Side-chain changes in a minibinder for a PqqD family protein

Target, a PqqD family protein from Muribaculaceae: MKLKANLKLRKVGRNYMLVDVSDADANITDVYTLNETAAFVWNAAADHGVHAETLASLVCEEYDVSNDIALSDIKSILQTWRLSGLIVD

Starting binder, 66 residues: RRSYKNIDQSSFLPAVADIAEEEPGNLSASIQAAIERVKKGEPISKKGERILKKFFKKAVLEEEEQ

The site had two parts. The binder's N-terminal loop ran across the target's helices, from acidic E62 and D64 past nonpolar A38 and I77 to the strand at T33. Its first and third helices covered strands and loops around M17 and V19. Below, positions refer to the binder, and residues named by letter and number are the target's unless stated otherwise. All structures and outcomes were predictions, with no affinity measurements behind them.

Design 1 changed S to P at position 10 and K to R at position 53. The serine had shared a backbone hydrogen bond with T33, and the lysine had touched V31. The predicted verdict was beneficial, making this the current lead. Proline kept a bond to T33 and lay against T33, L34 and N35, perhaps stiffening the binder's loop, while arginine bonded to the backbone of T29 and V31.

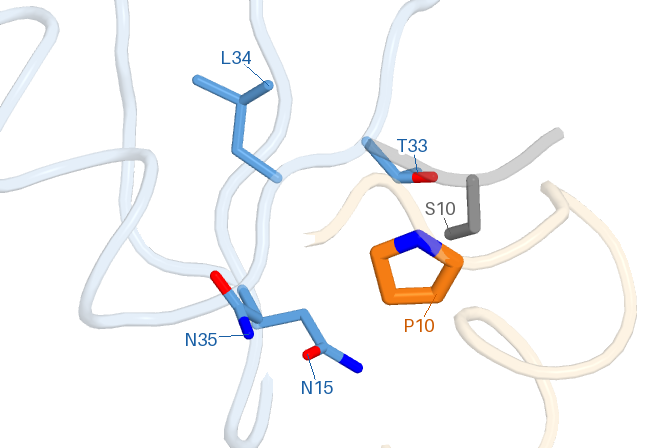
S to P at position 10 near T33 and N35, with the old side chain gray, the new orange and target residues blue. Each close-up shows one of several predicted models, with close polar atoms joined by dashes; only those that persist from model to model count as bonds in the text.

Design 2 changed K to R at position 57, beside V19 and D23, and E to P at position 64, which had paired with K8. Predicted binding increased, and both changes were kept. Arginine bonded to the D20 backbone, possibly outweighing proline's lack of any steady contact.

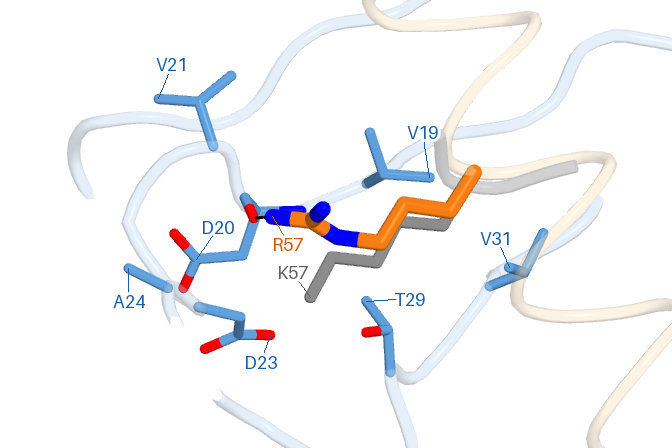
K to R at position 57 near V19, D20 and D23.

Design 3 changed R to S at position 1, which had formed a salt bridge with D64, and K to R at position 54, beside N27. It was modelled as a much weaker binder and could not be placed reliably. Losing a positive charge at the acidic patch may have contributed.

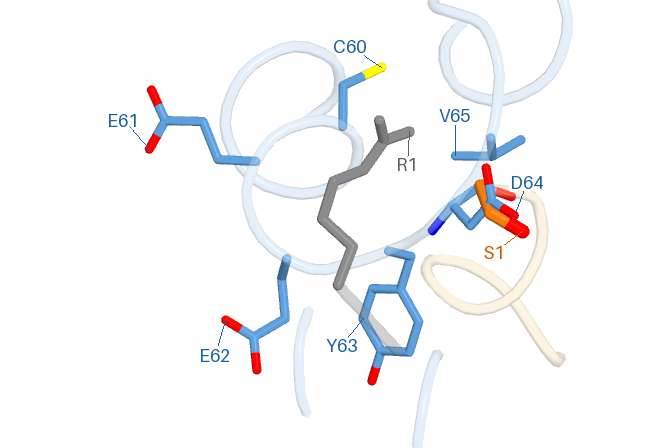
R to S at position 1 near E62 and D64, overlaid on the earlier pose.

Design 4 changed R to L at position 1, the partner of D64, and I to L at position 7, which had nestled against A38, I74 and I77. The predicted effect was strongly negative. Again no dependable arrangement emerged, consistent with a need for that arginine.

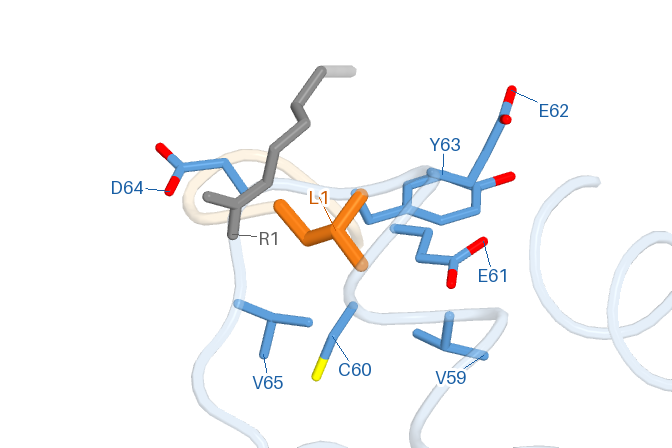
R to L at position 1 near Y63 and D64, overlaid on the earlier pose.

Design 5 changed A to V at position 15, in the first helix against T33, and I to V at position 19, against V12. The pair was computed to be beneficial and became the current lead. Position 15 now also reached N15, plausibly filling spare room, while position 19 only grazed the target.

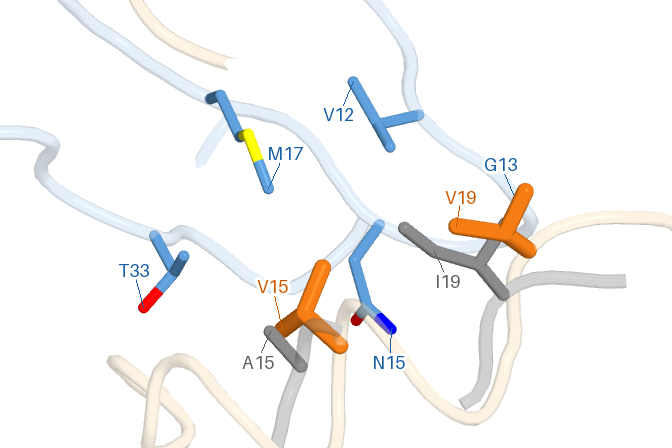
A to V at position 15 and I to V at position 19 near V12, N15 and T33.

Design 6 changed D to E at position 18, paired with R14, and R to A at position 57, which had bonded to the backbone of D20 and D23. Predicted binding decreased. Glutamate kept the salt bridge, so alanine's inability to make those hydrogen bonds seemed the likelier cause.

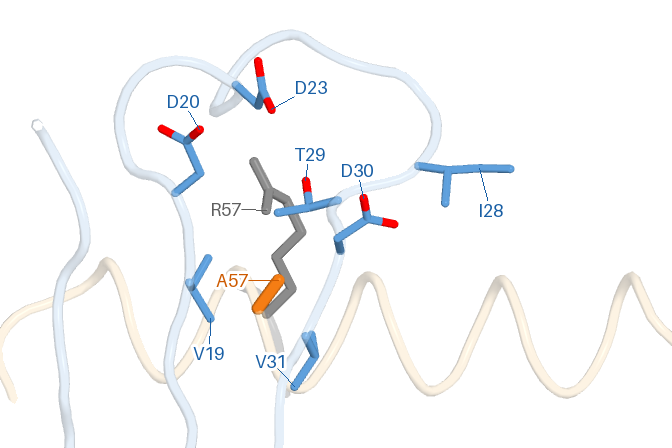
R to A at position 57 near V19, D20 and D23.

Design 7 changed S to T at position 3, which had skimmed Y63, and V to R at position 60, against K8, R10 and V19. It was predicted to be a far weaker binder, with no trustworthy placement. Arginine may have been crowded or repelled by its basic neighbours.

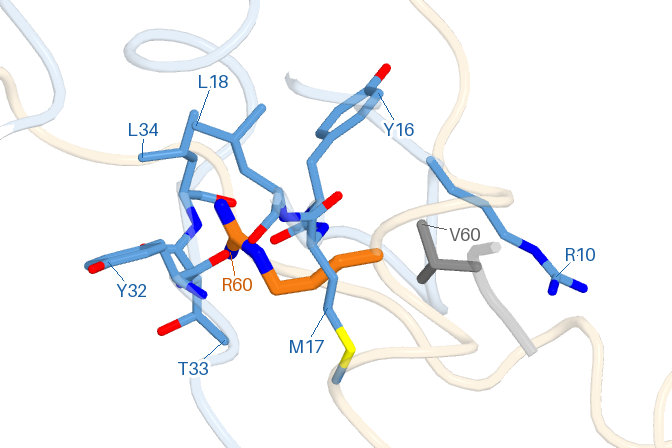
V to R at position 60 near R10 and M17, overlaid on the earlier pose.

Design 8 changed D to L at position 8, whose backbone had bonded to N35, and S to L at position 11, which had brushed T33. The computed effect was strongly negative. Neither leucine gained contacts, and binder N6 lost bonds to N35 and T37, suggesting a disturbed loop.

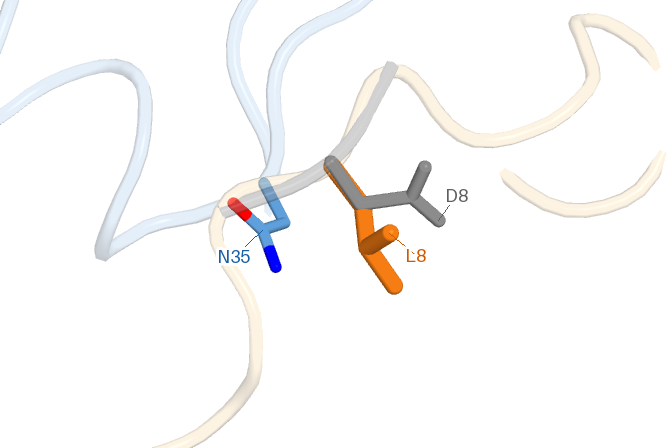
D to L at position 8 near N35.

Design 9 changed P to W at position 10, K to Q at position 54 and A to V at position 59. These had met T33 through N35, T29 and R10, respectively. The predicted verdict was severely detrimental. Valine reached V12, but tryptophan lost L34 and glutamine lost T29. The bulky ring may have fitted the strand less closely than proline.

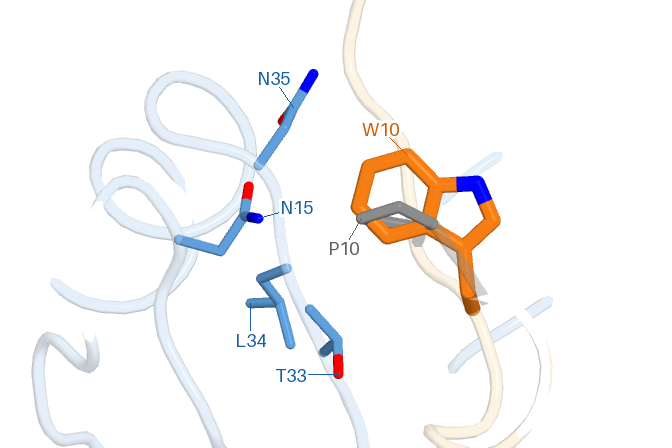
P to W at position 10 near T33, L34 and N35.

Design 10 changed I to L at position 7, in the nonpolar patch, R to Y at position 50, beside T29, and V to Y at position 60, against K8, R10 and V19. Predicted binding fell sharply. Leucine added V41 and position 50 moved to I28, but position 60 traded K8 and V19 for V12, and binder N6 lost hydrogen bonds. Poorer shape matching was a possible cause.

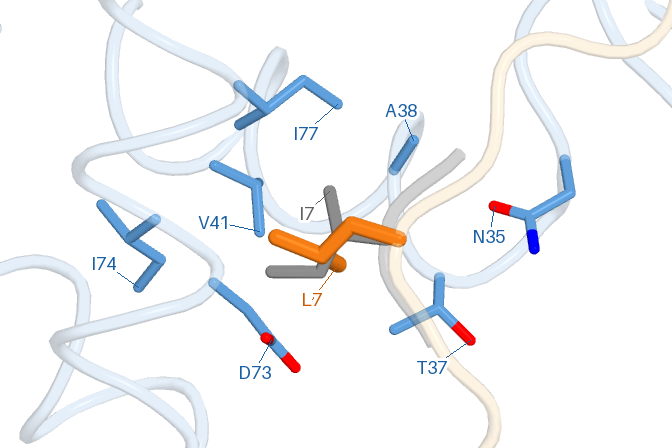
I to L at position 7 near A38, V41 and I77.

Design 11 changed S to G at position 3, near Y63, R to Y at position 53, against T29, and R to A at position 57, bonded to D20 and D23. It was modelled as a much weaker binder. Tyrosine touched V31, and alanine kept V19 and I28 but lost the hydrogen bonds, probably part of the cost.

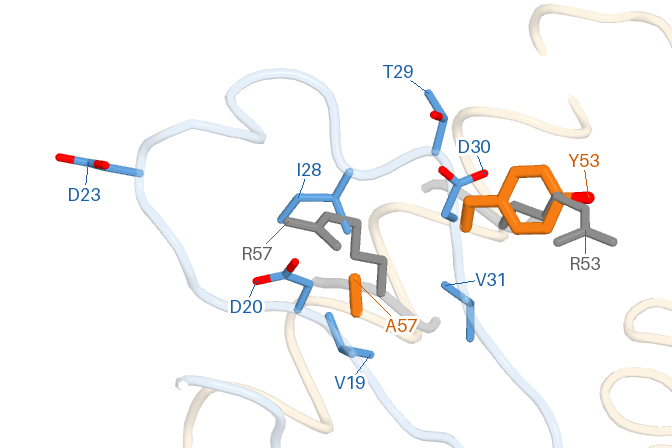
R to A at position 57 and R to Y at position 53 near D20, D23 and V31.

Design 12 changed N to H at position 6, bonded to N35 and T37, and Q to Y at position 9, which had met L34, I77 and W81. The predicted effect was negative. Histidine kept only a backbone bond to N35, and tyrosine exchanged L34 and W81 for T80. Either loss could have mattered.

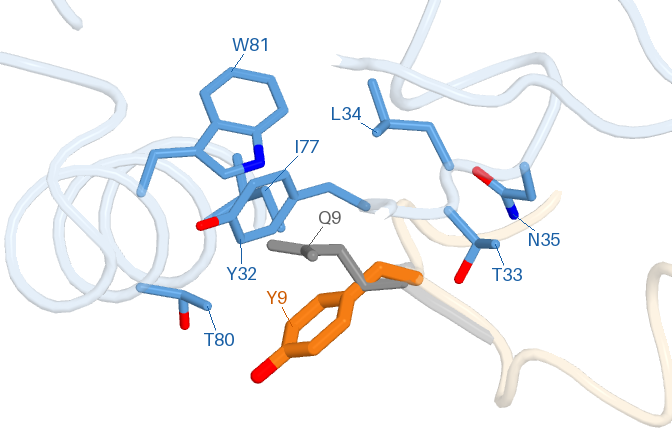
Q to Y at position 9 near I77, T80 and W81.

Design 13 changed D to E at position 18, beside R14, and R to Y at position 57, the partner of D20 and D23. Computed binding dropped steeply. The salt bridge survived, but tyrosine bonded to A24 and left V19, D20 and D23, apparently a poor substitute for arginine's flexible reach.

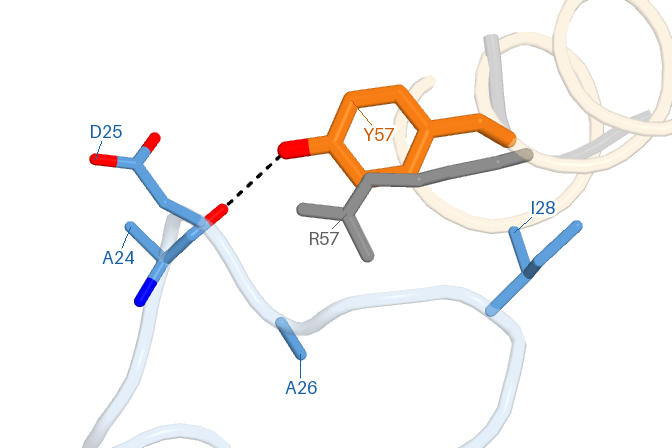
R to Y at position 57 near A24 and I28, with the old binder overlaid on the new pose.

Design 14 changed D to V at position 8, P to F at position 10 and R to Q at position 53. The first two had followed T33 through N35, and the third had touched T29. The combination was predicted to be a far weaker binder. The binder shifted, glutamine ended up near G13, and binder Q9 lost its bond to W81, suggesting that the loop no longer seated well.

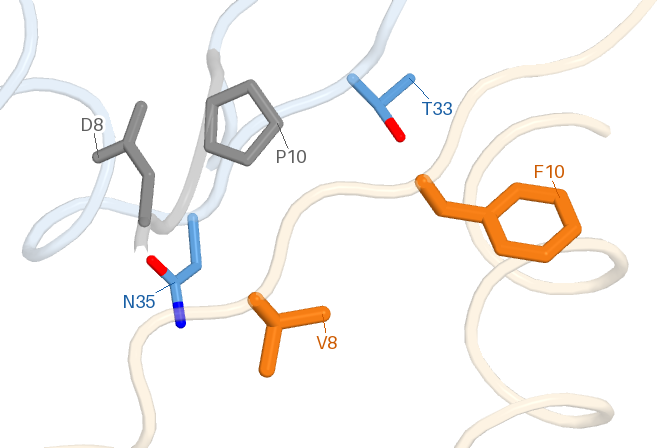
P to F at position 10 and D to V at position 8 near T33 and N35, with the old binder overlaid on the new pose.

Design 15 changed Y to L at position 4, which had lain among T37, V59, Y63 and V65 and bonded to D73, and E to L at position 63, paired with R10. The modelled effect was strongly negative. Position 4 lost V59 and D73, probably for want of tyrosine's length and hydroxyl, and the R10 salt bridge also disappeared.

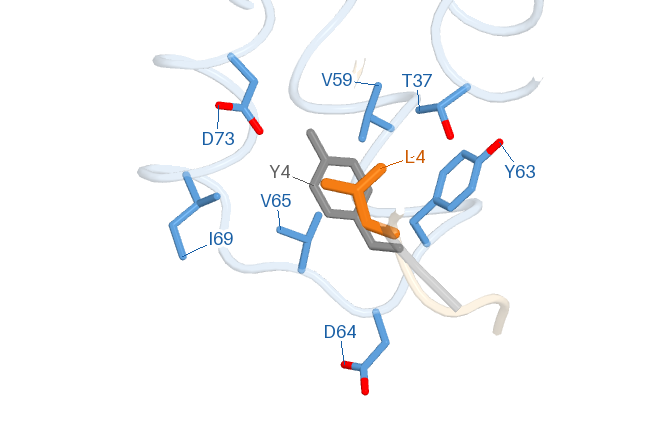
Y to L at position 4 near V59, Y63 and D73.

Design 16 changed F to I at position 12, against M17 and V31, and L to F at position 61, against V19 and V21. The predicted verdict was highly detrimental. No reliable complex emerged to explain it, though either reshaped side chain might have spoiled a close nonpolar fit.

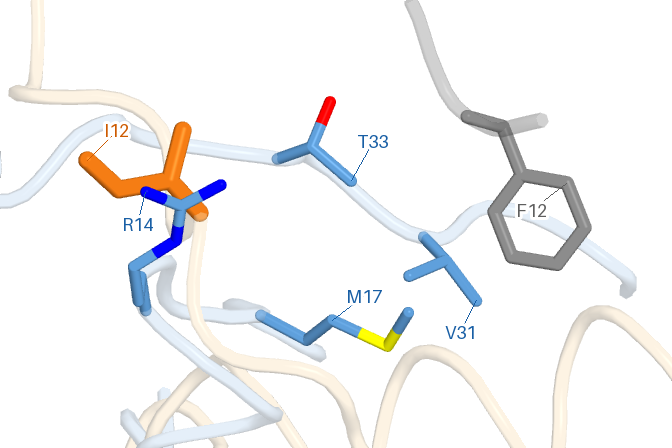
F to I at position 12 near M17 and V31, overlaid on the earlier pose.

Design 17 changed D to A at position 8, bonded to N35, Q to M at position 9, bonded to W81, and E to S at position 63, paired with R10. Predicted binding increased, giving a new current lead. Alanine preserved the backbone bonds, serine's backbone bonded to K8, and binder I7 reached V41. Methionine lay against Y32, I77 and W81, a largely nonpolar surface that plausibly suited it.

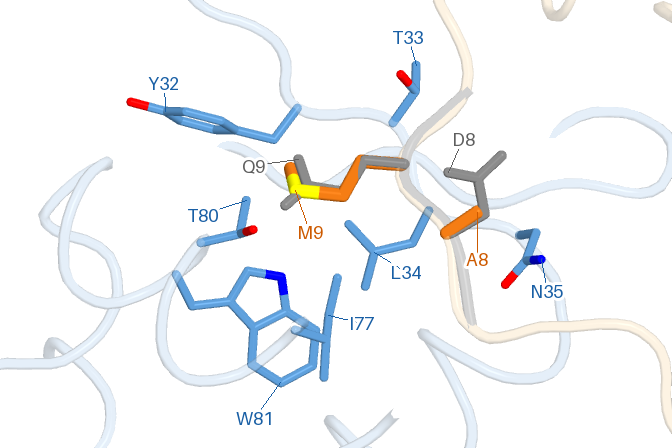
Q to M at position 9 and D to A at position 8 near N35, I77 and W81.

Design 18 changed I to A at position 7, whose neighbours had included V41 and I74, and D to E at position 18, beside R14. It was modelled as a weaker binder than the current lead. Glutamate kept its salt bridge, but alanine fell short of V41 and I74, probably leaving the patch underfilled.

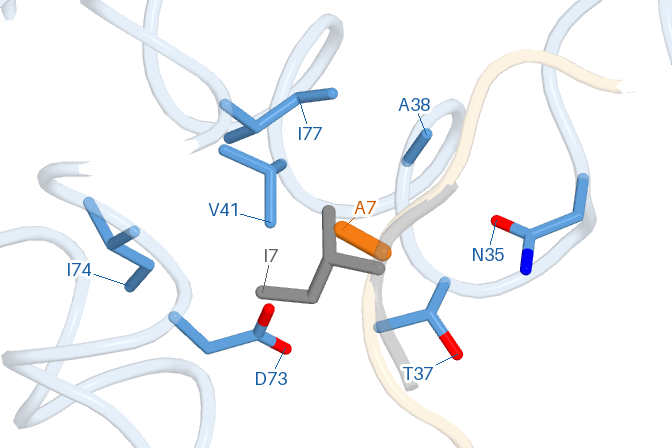
I to A at position 7 near V41, I74 and I77.

The best overall was design 17, which also carried the changes from designs 1, 2 and 5. It had a confidently modelled interface and was predicted to bind far better than the start.

Its sequence: RRSYKNIAMPSFLPVVADVAEEEPGNLSASIQAAIERVKKGEPISKKGERILRKFFRKAVLESPEQ

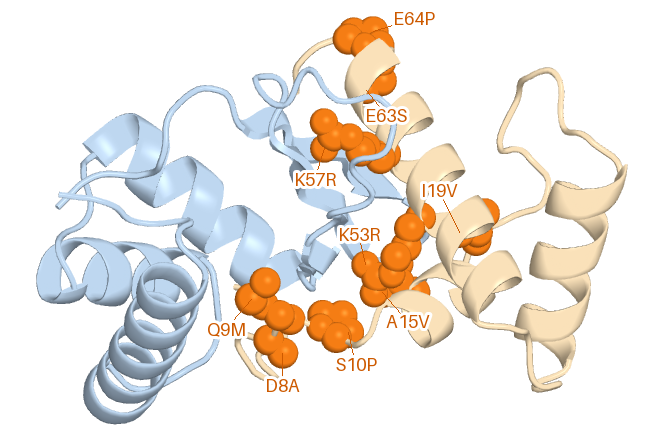
The final complex, with the target pale blue, the binder pale orange and changed side chains as orange spheres.

Because changes always came in groups, individual preferences remained inferences. In the binder's N-terminal loop, the predictions favored arginines at positions 1 and 2 against the acidic patch, tyrosine at 4 reaching D73, asparagine at 6 bonding to N35, and isoleucine at 7 and methionine at 9 covering nonpolar surface. Compact alanine at 8 and proline at 10 suited the stretch held by backbone bonds.

In the binder's helices, they favored phenylalanine at 12, valines at 15 and 60 and leucine at 61 for packing, aspartate at 18 facing R14, and arginines at 53 and 57, the latter donating bonds to the target's backbone. The changes to avoid, by these predictions, were removing arginine from 1 or 57, shrinking 4 or 7, and putting larger hydrophobic residues at 8 or 10 or bulky ones at 60.